Client: A helix-borne tryptophan stands out at this site on DNA polymerase III subunit chi from Agaribacter. My binder is a nanobody, numbered sequentially rather than by an antibody scheme.

Target: MPSQVIFHELDASVDDAAAILSLAIALIEQGFDAKRYTTVVCADKAQAEAVDELLWQNPADRFIPHALYGEGDDKPVPVEIIWQQALSSGGKIRNRRLIVNMSMEMIENFHQIECIHDFVPSDTTEKANARARYANYKNAQCNMSFNKAKSN

Starting nanobody: EVQLVESGGGLVQPGGSLRLSCAASGRTSGIKAMAWFRQAPGQEREFVAGINLSTGSTLYADSVRGRFTNSRDNSKNTLYLQMNSLRAEDTAVYYCAAQYVDPSDDRIRSEDGLYWGQGTLVTVSS

Consultant: That is the target's Trp56, and the site also includes its Phe63 and the acidic Asp52, Glu71 and Asp73. All structures and binding effects here are computed, not measured, and may be mistaken.

Client: True or false: mutating the binder's lysine 32 to asparagine strengthens binding.

Consultant: False; predicted binding gets weaker. This CDR1 lysine forms a salt bridge with target Asp73 and touches Val77. The candidate has no reliable pose, so blaming the lost charge is only an inference.

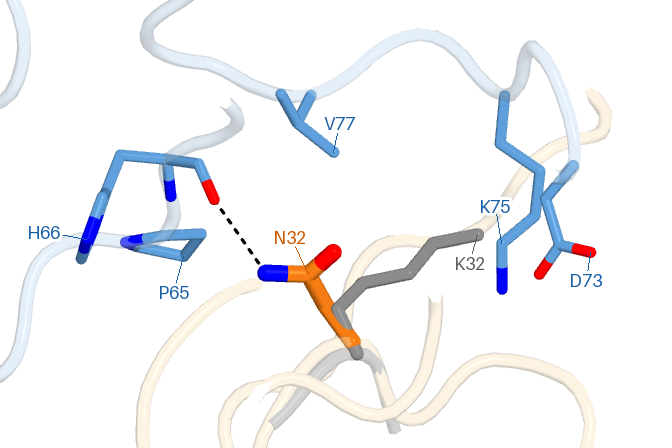
Lysine 32 to asparagine near target Asp73 and Val77, with the old side chain gray, the new orange and target residues blue. Here and below, any dashes link polar atoms that lie close in one sampled model; the discussion ignores those that don't recur across predictions.

Client: Is the serine 57 to arginine candidate a stronger binder than the start?

Consultant: Yes, stronger by prediction, making it the incumbent, the design we build on. The CDR2 serine has no stable contact, while arginine forms salt bridges with target Asp52 and Glu71. Its length and positive charge probably suit that acidic pair.

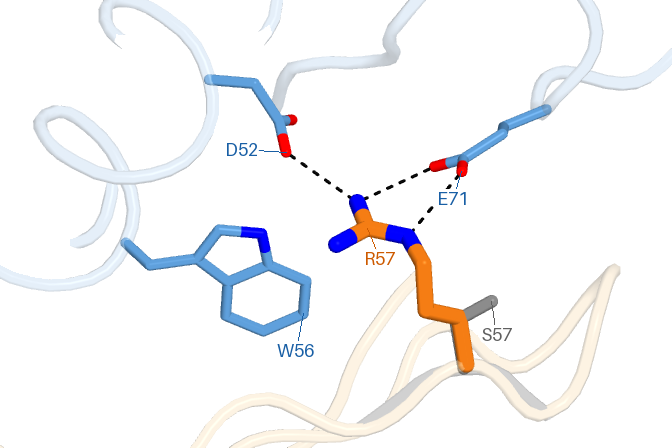
Serine 57 to arginine near target Asp52, Trp56 and Glu71.

Client: Classify alanine 33 to glutamine plus glutamine 99 to asparagine: affinity-enhancing, affinity-reducing or neutral?

Consultant: Affinity-enhancing in the model, and both carry forward. In CDR1, alanine touches only target Trp56; glutamine also reaches Phe63 and hydrogen-bonds to His66, backbone included. In CDR3, position 99 trades hydrogen bonds with target His66 and the Ile64 backbone for one with the Phe63 backbone. Neither mutation can take sole credit.

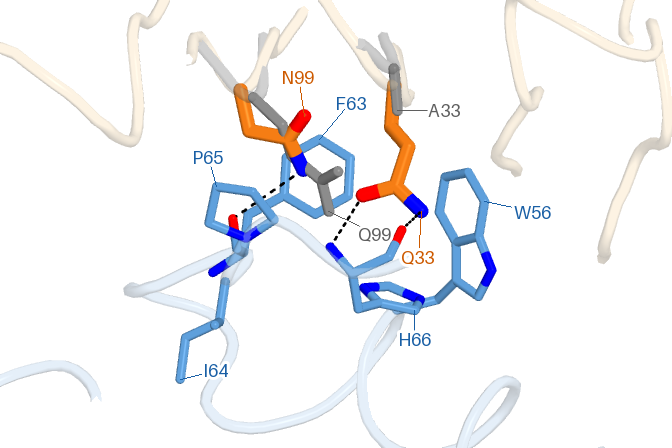
Alanine 33 to glutamine and glutamine 99 to asparagine near target Trp56, Phe63 and His66.

Client: Does serine 54 to tyrosine with isoleucine 108 to valine make a weaker or stronger partner?

Consultant: Neither, the prediction suggests, so the incumbent stays. In CDR2, tyrosine replaces a hydrogen bond to target Asp73 with packing against Gly72 and Asp73. In CDR3, valine loses target Arg36 but gains a backbone hydrogen bond with Lys35. These trades may cancel.

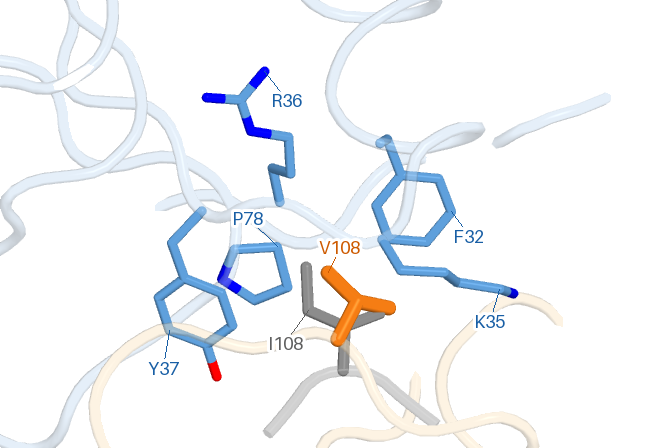
Isoleucine 108 to valine near target Phe32, Lys35 and Tyr37.

Client: How does binding shift, if at all, with arginine 109 to tyrosine?

Consultant: Predicted binding doesn't shift. The CDR3 arginine grazes target Lys35, whereas tyrosine lies against Phe32 and Pro78. But binder Ile108 loses target Phe32 and Tyr37, so the packing seems merely redistributed.

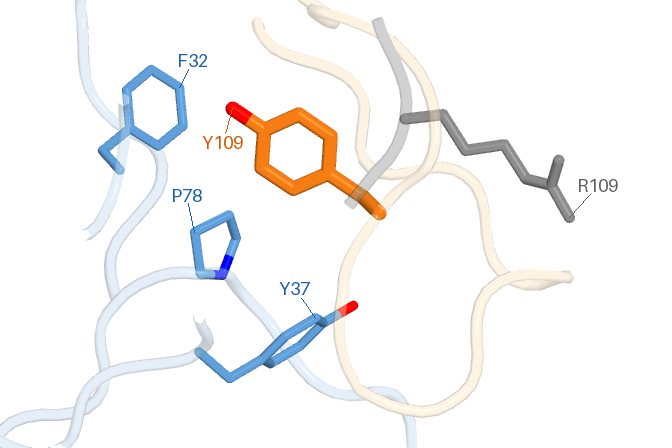
Arginine 109 to tyrosine near target Phe32, Tyr37 and Pro78.

Client: True or false: valine 101 to isoleucine strengthens binding.

Consultant: False; computed binding is essentially unchanged. Either CDR3 side chain rests against target Pro65 and Pro78, and the extra carbon finds no new partner.

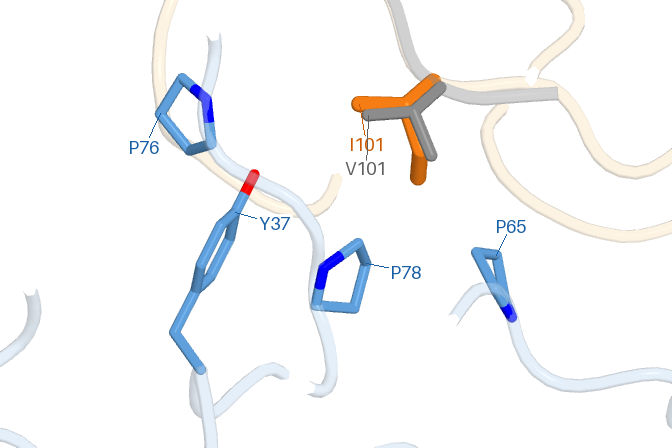
Valine 101 to isoleucine near target Pro65 and Pro78.

Client: Is the asparagine 52 to isoleucine candidate stronger than the incumbent?

Consultant: Yes, it is predicted to be stronger and takes over. The CDR2 asparagine only brushes target Trp56 and Glu71. Isoleucine settles against that tryptophan, as binder Ala35 now does too. A nonpolar side chain plausibly suits the indole ring better than an amide.

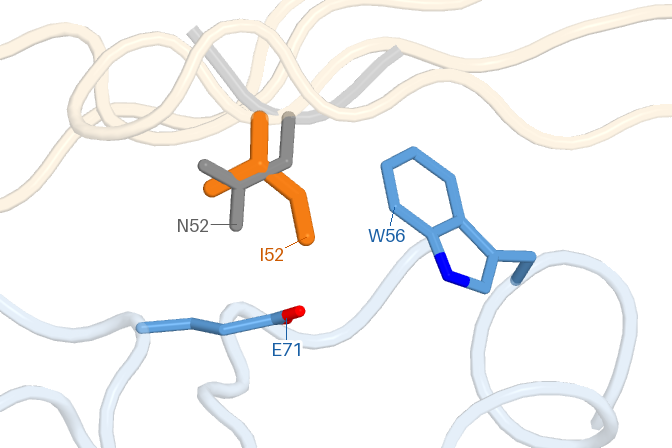
Asparagine 52 to isoleucine near target Trp56 and Glu71.

Client: How would you classify aspartate 105 to glutamate?

Consultant: Neutral for predicted affinity. This CDR3 residue goes from skimming target Tyr37 to skimming Lys75, keeping its charge and engaging little either way.

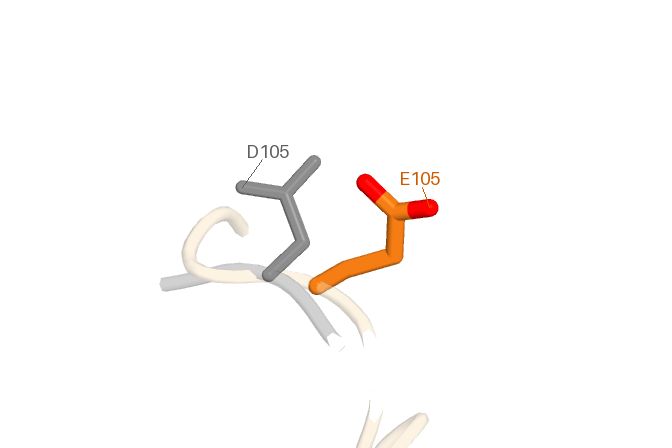
Aspartate 105 to glutamate, with no target residue close enough to draw.

Client: Does leucine 59 to tyrosine make a weaker or stronger partner?

Consultant: Weaker, it appears from the model. Both CDR2 residues touch target Trp56. Tyrosine adds hydrogen bonds to target Asp52 and Glu71, but binder Arg57 loses its bridge to that aspartate, and binder Ala35 loses the tryptophan. The larger ring may unsettle more valuable contacts.

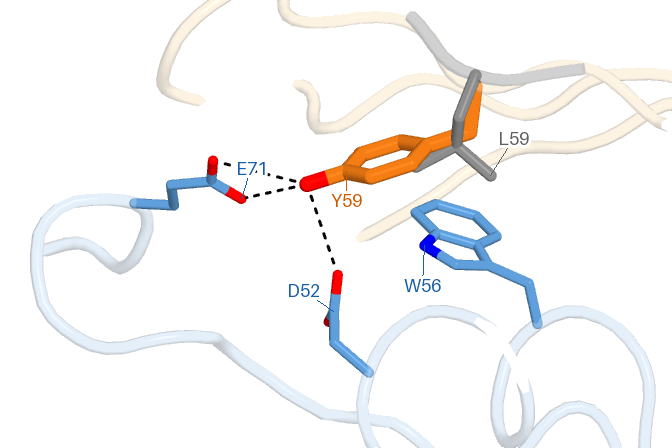
Leucine 59 to tyrosine near target Asp52, Trp56 and Glu71.

Client: Could you tell me how binding shifts with isoleucine 108 to phenylalanine?

Consultant: No real shift is expected. Both contact target Phe32, Lys35, Arg36, Tyr37 and Pro78, a patch that seems to accept hydrophobic side chains of several sizes.

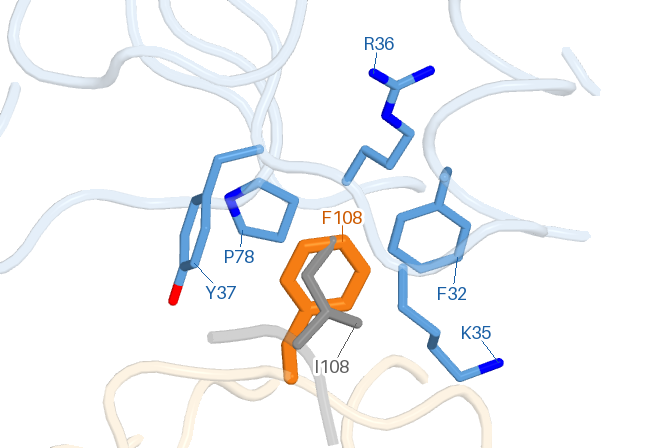
Isoleucine 108 to phenylalanine near target Phe32, Tyr37 and Pro78.

Client: True or false: arginine 57 to serine with asparagine 99 to glutamine strengthens binding.

Consultant: False; modelled binding gets far weaker. These reversions replace the residues that bridge to target Asp52 and Glu71 and hydrogen-bond to the Phe63 backbone. No dependable pose emerges, and this candidate alone cannot apportion the loss.

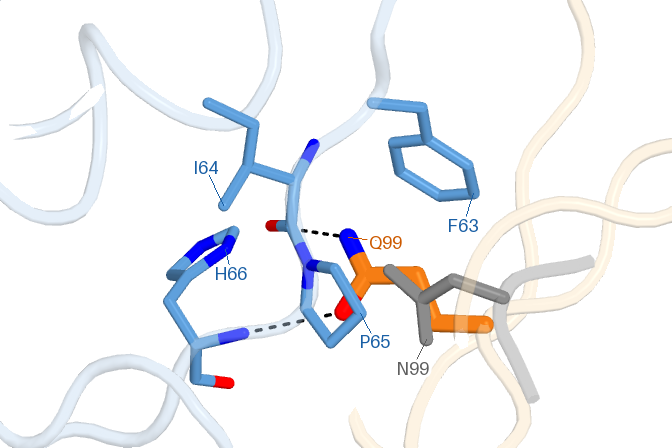
Asparagine 99 to glutamine near target Phe63, Ile64 and His66.

Client: Is the glycine 50 to arginine candidate stronger than the incumbent?

Consultant: No, far weaker by prediction. The CDR2 glycine hardly meets target Trp56; arginine lies against it and bridges to Asp52 and Glu71. However, binder Gln33 loses its packing with target Phe63 and His66, plus a hydrogen bond to the latter. The added bulk probably displaces it.

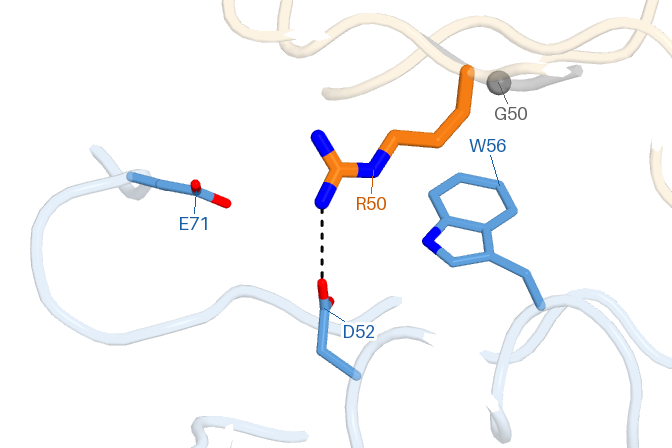
Glycine 50 to arginine near target Asp52, Trp56 and Glu71.

Client: Classify arginine 57 to serine on its own.

Consultant: Strongly affinity-reducing, as computed. The salt bridges to target Asp52 and Glu71 vanish, and serine offers no lasting contact instead. This isolates the arginine's importance.

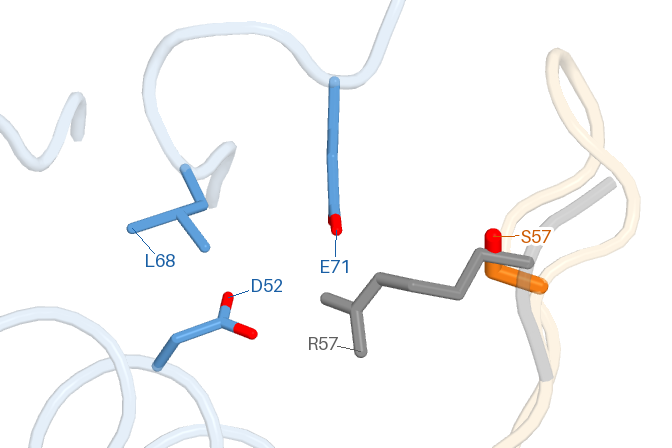
Arginine 57 to serine near target Asp52 and Glu71.

Client: Is the leucine 59 to phenylalanine candidate a weaker or stronger partner?

Consultant: Weaker, the prediction says. Contact with target Trp56 persists and binder Arg65 gains a salt bridge to target Glu53, but binder Asn99 loses its hydrogen bond to the target's Phe63 backbone. As with tyrosine, a ring here seems to disturb contacts elsewhere.

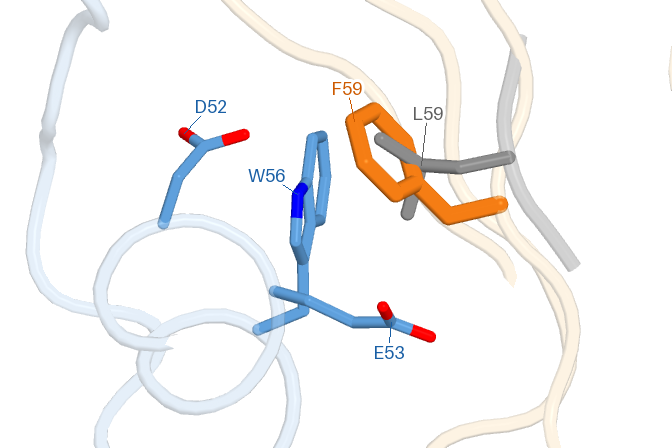
Leucine 59 to phenylalanine near target Glu53 and Trp56.

Client: How does binding shift, if at all, with leucine 114 to aspartate?

Consultant: Predicted binding shifts upward, giving a new incumbent. The CDR3 leucine touches target Arg62 and Phe63; aspartate gives up the former, keeps the latter and hydrogen-bonds to its backbone. The binder's framework Arg45 and Phe47 also gain hydrogen bonds from their backbones to target Gln57. These polar contacts may outweigh the lost packing.

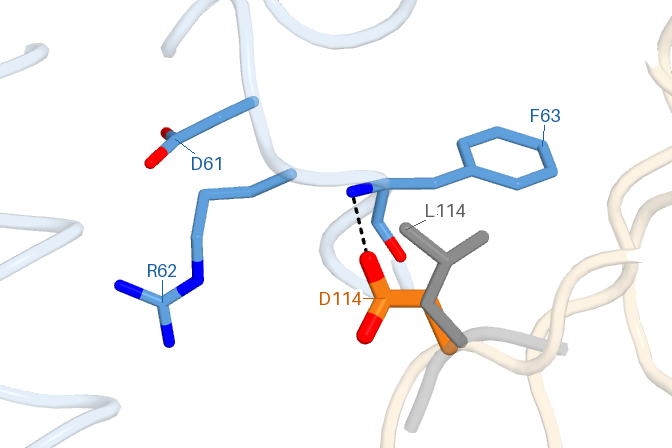
Leucine 114 to aspartate near target Arg62 and Phe63.

Client: True or false: methionine 34 to asparagine with glycine 113 to leucine strengthens binding.

Consultant: False; expected binding gets much weaker. The CDR1 methionine scarcely reaches target Trp56 and Phe63, and the CDR3 glycine only skirts Phe32 and Pro65. The candidate cannot be placed with confidence, so contacts don't explain the drop.

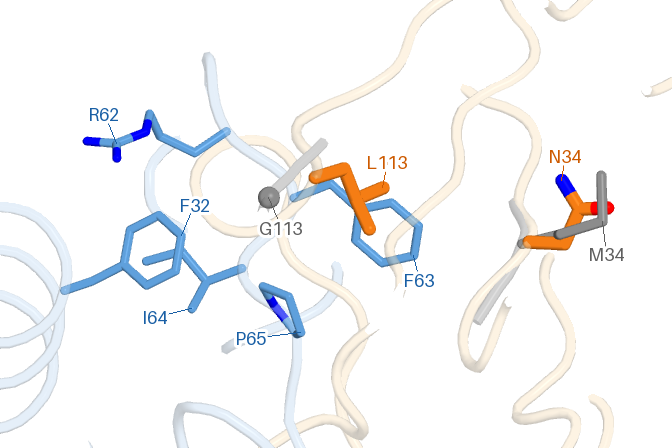
Methionine 34 to asparagine and glycine 113 to leucine, overlaid on the earlier pose near target Phe32, Phe63 and Pro65.

Client: Is the glycine 50 to phenylalanine candidate stronger than the incumbent?

Consultant: No, far weaker in the model. The ring engages target Trp56 more than glycine does, but binder Ala35 loses that tryptophan, and binder Gln33 loses packing and a hydrogen bond with target His66. Arginine fares similarly, which points to size as the problem.

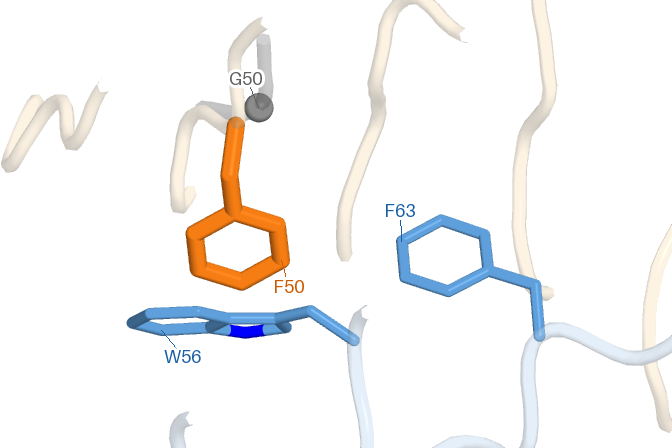
Glycine 50 to phenylalanine near target Trp56 and Phe63.

Client: Which design comes out best overall?

Consultant: The one combining alanine 33 to glutamine, asparagine 52 to isoleucine, serine 57 to arginine, glutamine 99 to asparagine and leucine 114 to aspartate. It is predicted to bind far better than the start, with a confidently modelled interface.

Its sequence: EVQLVESGGGLVQPGGSLRLSCAASGRTSGIKQMAWFRQAPGQEREFVAGIILSTGRTLYADSVRGRFTNSRDNSKNTLYLQMNSLRAEDTAVYYCAANYVDPSDDRIRSEDGDYWGQGTLVTVSS

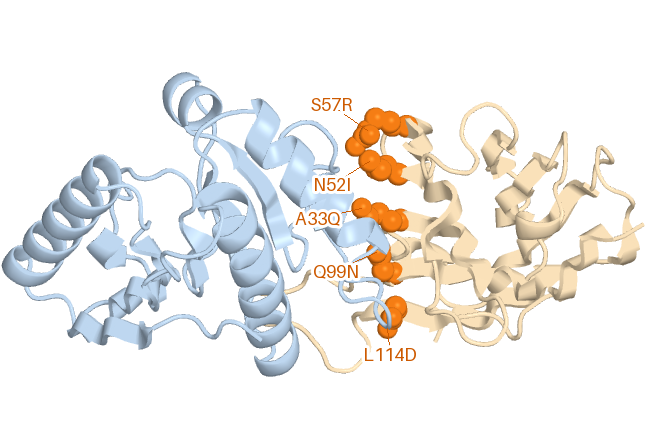
The final complex, with the target pale blue, the binder pale orange and the mutated side chains as orange spheres.

Client: What does this target want from a binder?

Consultant: The predictions favor positive side chains facing its acids: binder Arg57 at target Asp52 and Glu71, and probably binder Lys32 at target Asp73. Around target Trp56 they favor aliphatic residues, the binder's Ile52 and Leu59. Along target Phe63 to His66 they favor polar groups that can hydrogen-bond to the backbone: binder Asp114 and the Gln33 and Asn99 pair.

Binder positions 101 and 108 supply hydrophobic contact, with no predicted gain from extra size. Avoid bulk at binder position 50, aromatic rings at 59, and asparagine 34 combined with leucine 113. In these models, a new contact is often a poor bargain when it costs an established one.